# Binding a Bacillaceae GAF domain, side chain by side chain

A proline sits in a helical stretch of this site, with leucines nearby and arginines around the edges. It belongs to the target, a GAF domain-containing protein from Bacillaceae, which was paired with an 80-residue minibinder. Every structure and binding outcome here was computed, and none was measured.

Target: MEVIQVEIEQKLHDLCMNTSSDFSAIAHVDQGNQTIRWEYAHGYTNNRFKNMVIRPGKGLSGSVVRFGTTMILDIDTPDRQRTRLQYPIMLAENLVSAVAVPIQMNGKVGGVLLIGSRNEVKYSTEHVEHLKKVADEIAAIKK

Starting binder: NKKEAKIILKLLRNKGKDLVGLEEVLEILIKFVPKSNPDKKFTEIILLMWELIFSAEDKGPTEISDEDFDELIELIEDAI

The predicted pose of the binder on its target:
Amino acid sequence: MEVIQVEIEQKLHDLCMNTSSDFSAIAHVDQGNQTIRWEYAHGYTNNRFKNMVIRPGKGLSGSVVRFGTTMILDIDTPDRQRTRLQYPIMLAENLVSAVAVPIQMNGKVGGVLLIGSRNEVKYSTEHVEHLKKVADEIAAIKK
Amino acid sequence: NKKEAKIILKLLRNKGKDLVGLEEVLEILIKFVPKSNPDKKFTEIILLMWELIFSAEDKGPTEISDEDFDELIELIEDAI
């Protein structure tokens, strides 16, 4: 097991504890072909996320990569039940609330950090700011 | 419902073996979802359609295999 992998997995575990979330994950953006693949996860219940291949603008992670912005689906999101169907990671892990932020690397979005819950919750601005801080820490680890 | 499922099956048979066509049918299927929480069978079908799309994106062919397509058709028929 790589030291980087252990450190990242510990951060994902701590992130779930600190945000009272059931699931956390990191996607990697392949800059050569612009595909997005889930690379690390904590709290997963199956291996379906490992085979996901997402393009920018598609799904939750794809929207984060395309627009470089935070994406939230929570109890306050209009039409959340239908919108969730466009986010295969939420379907695969039975998440009903989620937040994803970009991981900035070399001035570009190189990854996505996601947290999610199997209960309907509201993700506050404090949750989002904490997630952004952890994304920066992850970017520093990956160099 | 049964009427919407027949529309989806017709669209799948007409264009669902092509990646672009499958994505279009998926978008239509999502629009048929009532505002209430969809049942688990419906969400599983949608996730399986996503997984067929992922497989096609990863491997490069733009067509879904006959076996995967037939399985998808059977799952939808069984759900109605």

In the starting model, the binder's third helix laid I46, L47, W50 and F54 against the target around that proline, P88. The binder's second helix and the following loop met target Q81, R82, L85 and Q86. Each variant was built on the incumbent, the best design so far.

## The third helix and its flanks

Predicted binding strength for I30D+N37Q+W50L was far lower than for the starting design. No reliable bound arrangement emerged. Binder W50 had covered target Q86 and P88 while hydrogen-bonding to the backbone of L85, a bond leucine's side chain cannot make. I30D also put a charge where isoleucine had touched target L85, so either change could have been costly.

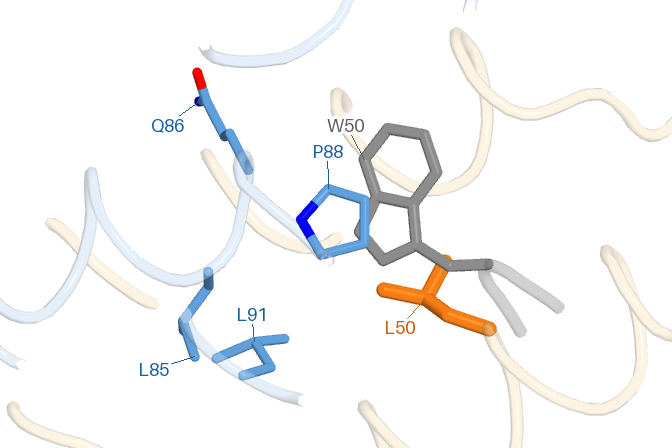
W50L, laid onto the earlier design's pose, with target L85, Q86, P88 and L91; in close-ups the old side chain is gray, the new one orange and the target's residues blue. Dashes in these pictures mark polar contacts in a single prediction; the discussion ignores those that don't recur across predictions.

With N37V+E44Q+F54Y, the binder's affinity was expected to hold roughly steady, and the incumbent stayed. Binder Q44 gave up the salt bridge to target R48, while Y54 traded target I54 and P88 for N51. That salt bridge looked dispensable, unless another change compensated.

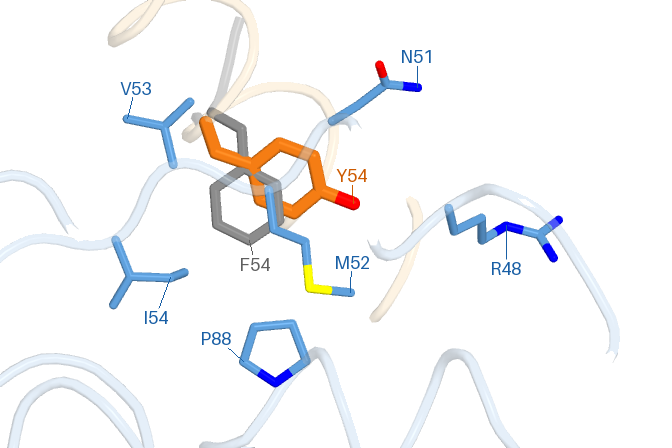
F54Y with target R48, N51, M52, V53, I54 and P88.

I46V+L48R+E51K disfavored binding in the prediction. Binder V46 still reached target L85 and L91, but the salt bridges from binder positions 44 and 51 to target R48 disappeared. Placing new positive charges near that arginine plausibly repelled it.

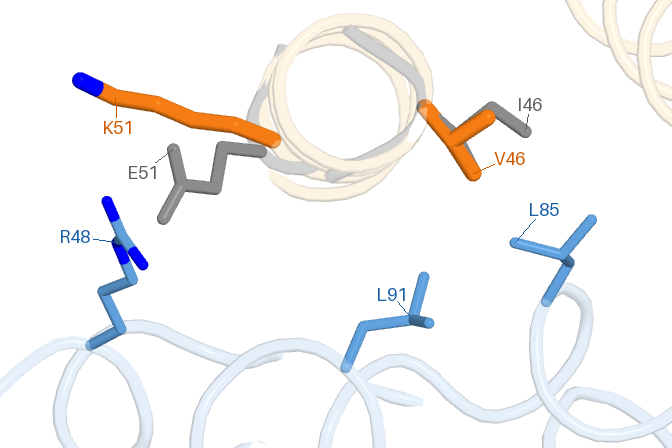
I46V and E51K with target R48, L85 and L91.

P38V+L48Q+E57H likely made a tighter binder, by the model's estimate, and became the incumbent. Binder H57 lay against target V53 and R55, giving up glutamate's salt bridge to R55. Binder V38 stayed on target L85, and binder K35 found a salt bridge with target D79. No single change could be credited.

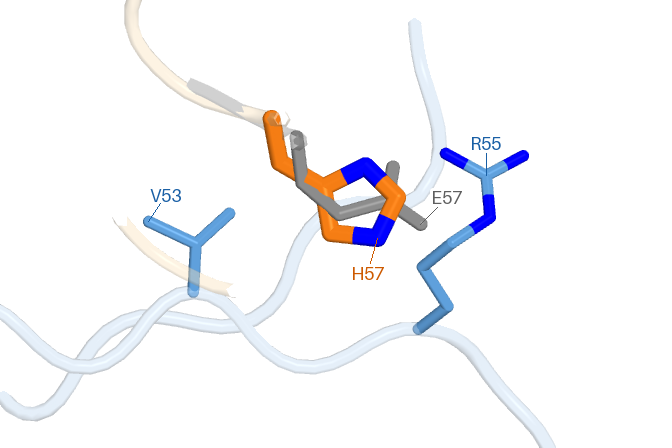
E57H with target V53 and R55.

## The contacts around P88

Against the target, P34K+W50Y+F54N+H57I was predicted to perform worse than the incumbent. Binder Y50 hydrogen-bonded to the backbone of target L85 and Q86. Binder N54 bonded to the backbone of target V53 but left I54 and P88, suggesting that a small polar group was a poor trade for a broad nonpolar ring.

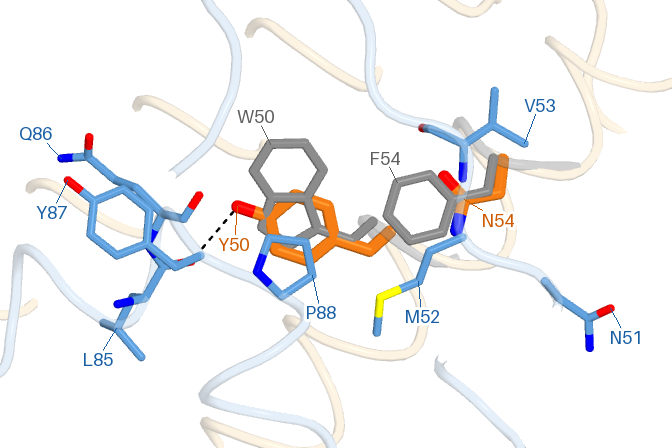
W50Y and F54N with target N51, M52, V53, L85, Q86, Y87 and P88.

Computed binding strength for E44P+L47T+W50F+E51L came out far below the incumbent's, with no trustworthy complex to inspect. This variant removed the acids facing target R48, shortened the leucine touching target L91 and A92, and put proline into a helix. Phenylalanine also kept a ring at binder position 50 without its hydrogen-bond donor. Any of these could have mattered.

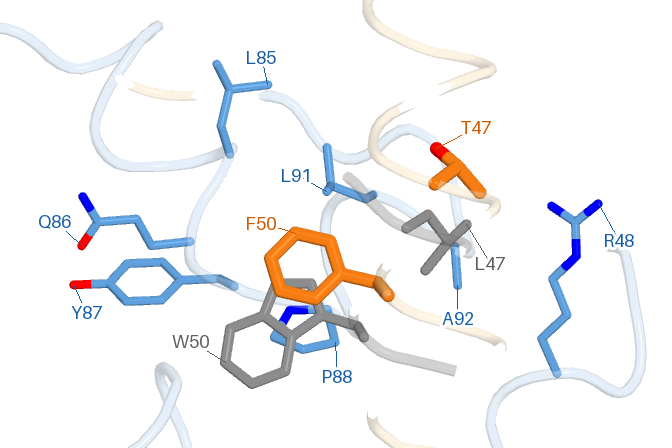
W50F and L47T with target R48, L85, Q86, Y87, P88, L91 and A92.

Once the binder carried K31E+K35R+W50V, its predicted affinity fell sharply, and the model could not place it convincingly. Arginine preserved the charge that had paired with target D79, and binder K31 had only grazed target R82. The likelier culprit was valine, which lacks both tryptophan's reach and its donor.

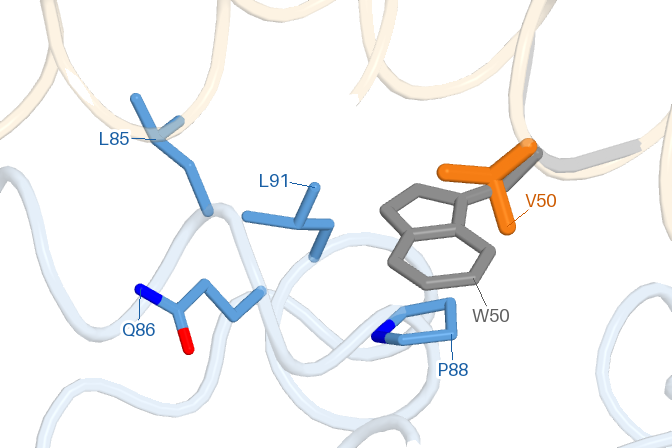
W50V, laid onto the earlier design's pose, with target L85, Q86, P88 and L91.

A5L+D18S+T43E+W50Y favored binding in the model, and this variant took over as incumbent. Binder Y50 hydrogen-bonded to the backbone of target L85 and Q86 and rested on P88 and L91. Like tryptophan, tyrosine combines a flat ring with a donor. Binder E43 added a salt bridge to target R84, although those from binder K35 and E44 lapsed. Binder positions 5 and 18 made no lasting contact. Since W50Y had also appeared in a weaker variant, it could not claim the gain alone.

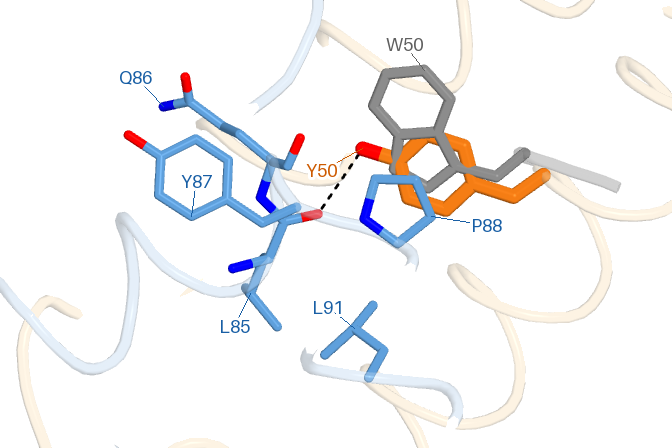
W50Y with target L85, Q86, Y87, P88 and L91.

K31E+L47A+F54N was predicted to make a far looser binder. Binder A47 merely brushed target L91, where leucine had also reached R48 and A92. Binder N54 held only target M52, losing V53, I54 and P88. Shrinking both side chains probably stripped away much of the nonpolar contact.

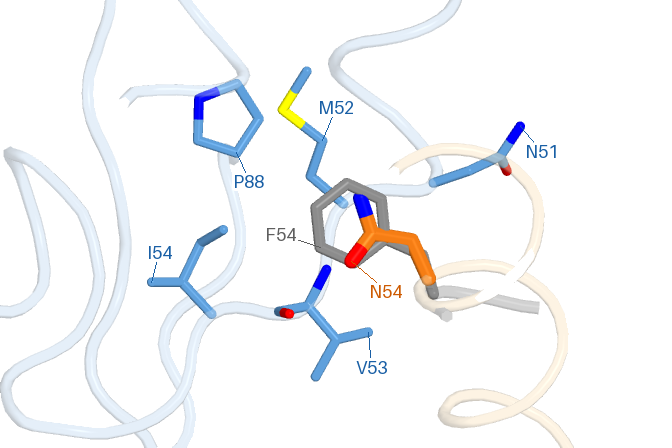
F54N with target N51, M52, V53, I54 and P88.

The K35S+N37T+Y50A variant performed far worse than the incumbent in the prediction. Binder A50 still touched target P88 but lost L91 and the backbone hydrogen bonds. In the binder's loop, S35 only skimmed the target and T37 let go of target Q81, so both regions may have contributed.

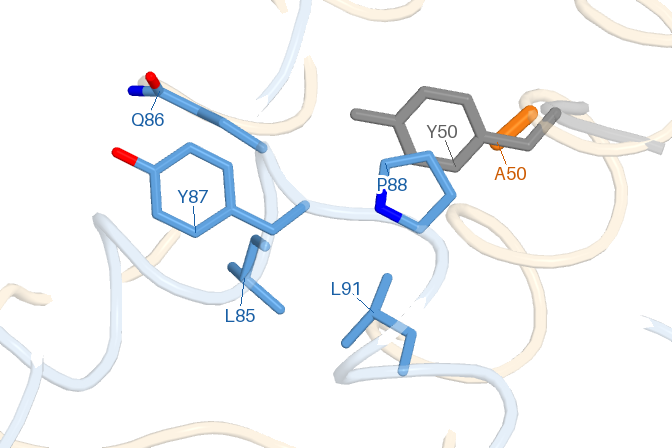
Y50A with target L85, Q86, Y87, P88 and L91.

For P34L+L47H+E51D, modelled binding strength was much lower than the incumbent's. Binder D51 kept the salt bridge to target R48, and binder L34 gained contact with target R82 and Q86. However, binder H47 lost target A92, and several of the binder's loop contacts slipped. A polar ring may have fitted leucine's niche poorly, or removing proline may have unsettled the loop.

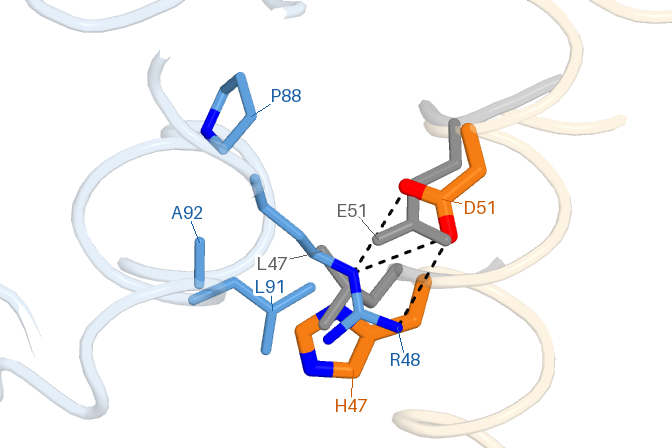
L47H and E51D with target R48, P88, L91 and A92.

## The second helix, the loop and the rim

Given I30F+F54Y, the binder's affinity was expected to fall. Binder F30 still met target L85 and Q86, and Y54 kept all of phenylalanine's partners. The contacts did not explain the decline.

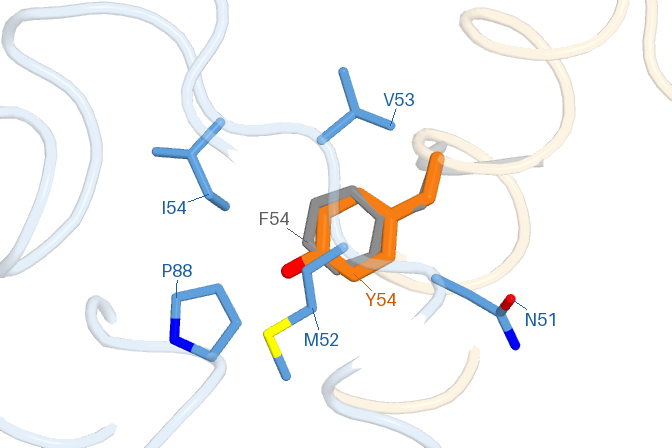
F54Y with target N51, M52, V53, I54 and P88.

K35P+N37K, within the binder's loop, was computed to favor binding and was carried forward. Binder P35 kept target R82 but left D79, while K37 had no persistent partner. Elsewhere, binder K31 gained a backbone hydrogen bond to target R82, and binder E44 regained its salt bridge to target R48. The benefit may have been indirect, with proline restricting the loop's shape.

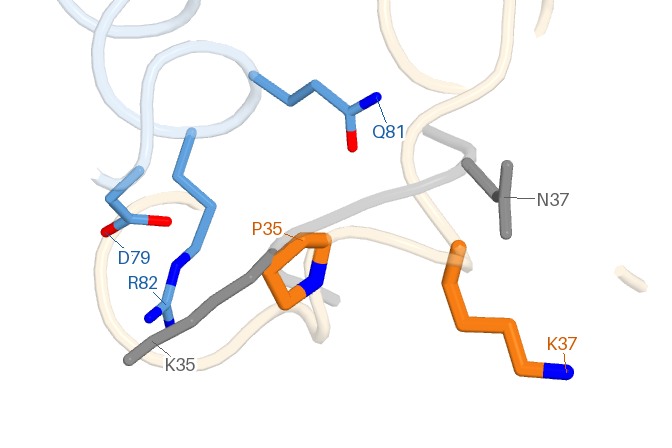
K35P and N37K with target D79, Q81 and R82.

L47Q+Y50I+D58V gave a much looser binder in the prediction, without a dependable docked structure. The changes made binder position 47 polar, removed the ring and donor at 50, and deleted the acid paired with target R37. Their separate costs could not be untangled.

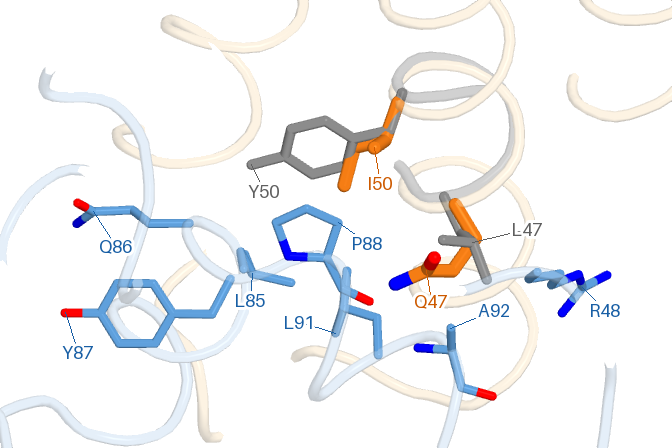
Y50I and L47Q, laid onto the earlier design's pose, with target R48, L85, Q86, Y87, P88, L91 and A92.

E23D+E27D+L47M+F54Y was modelled as performing worse than the incumbent. The shorter binder D23 lost the salt bridge to target R55, whereas D27 kept its pairing with target K58. Binder M47 exchanged target L91 for P88, and Y54 lost target I54. Even these conservative swaps shifted contacts, perhaps enough to add up.

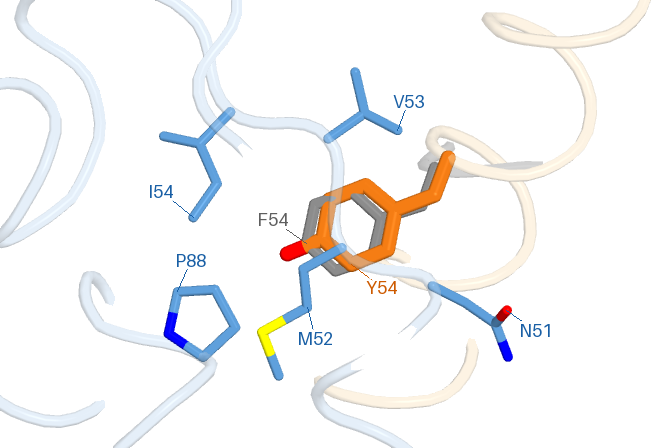
F54Y with target N51, M52, V53, I54 and P88.

Binding strength for L22I+H57E appeared lower than the incumbent's in the calculation. Binder E57 restored the salt bridge to target R55, and position 22 remained out of steady contact. The contacts offered no clear cause, but an extra charge pair did not guarantee a better prediction.

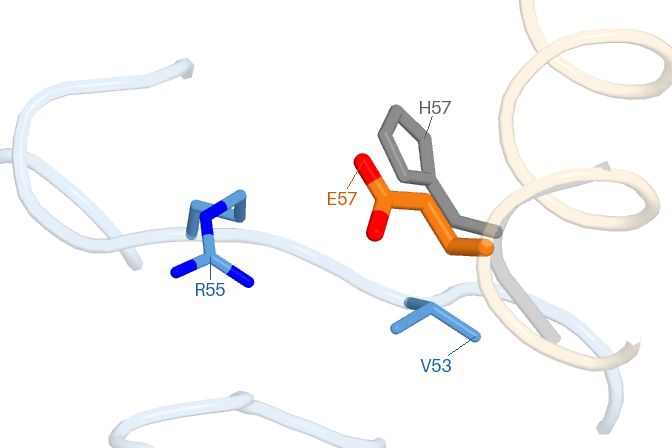
H57E with target V53 and R55.

With E27D+P35I+D58E, predicted affinity rose, making this the new incumbent. Binder I35 reached target Q81 as well as R82, and binder I30 gained a backbone hydrogen bond to R82. Binder E58 preserved the salt bridge to target R37, while D27 lost its link to target K58. Broader contact along the loop may have outweighed that loss, and proline was evidently not required there.

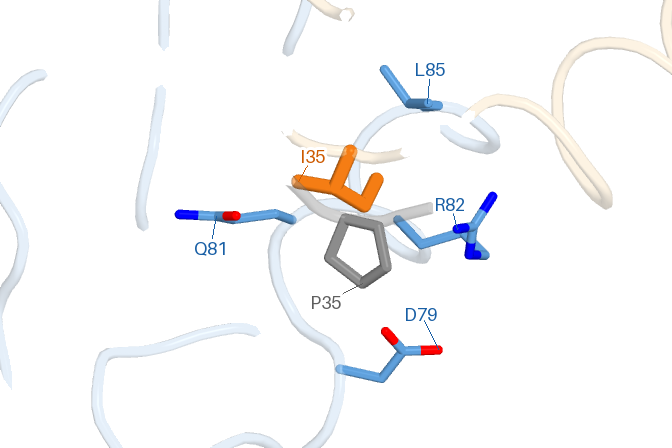
P35I with target D79, Q81, R82 and L85.

## The whole interface

That variant was the best overall, with a confidently modelled interface and far better predicted binding than the start. It carried A5L+D18S+E27D+K35I+N37K+P38V+T43E+L48Q+W50Y+E57H+D58E.

Final binder: NKKELKIILKLLRNKGKSLVGLEEVLDILIKFVPISKVDKKFEEIILQMYELIFSAHEKGPTEISDEDFDELIELIEDAI

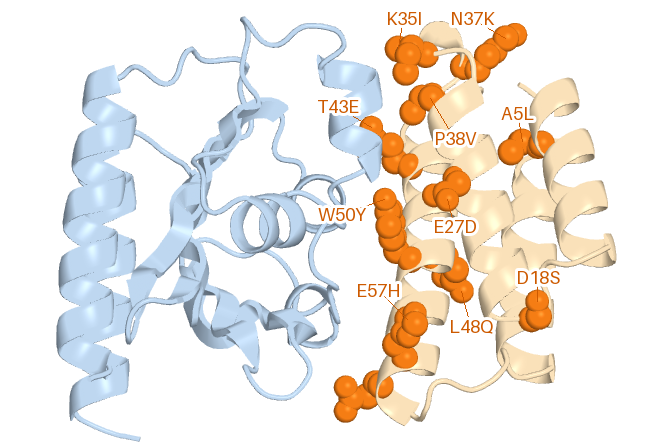
The final complex, with the target pale blue, the binder pale orange and side chains that differ from the start as orange spheres.

Because changes always came in groups, the lessons rest on recurring patterns. The predictions favored a ring with a hydrogen-bond donor at binder position 50, tyrosine or tryptophan, covering target P88 and bonding to the backbone at L85. Every variant with another residue there fared far worse. They favored leucine at binder position 47, against target L91 and A92, where every replacement accompanied a decline. Phenylalanine suited binder position 54, across target M52, V53, I54 and P88; variants with tyrosine at best broke even.

Around that core, the favored design kept nonpolar binder residues 30, 38 and 46 on target L85, with isoleucine at 35 and backbone hydrogen bonds engaging target R82. Binder glutamates answered the target's arginines: E43 for R84, E44 and E51 for R48, and E58 for R37. The predictions argued against small or polar replacements at binder positions 47 and 54, positive charge near target R48, and losing the donor-bearing ring at binder position 50.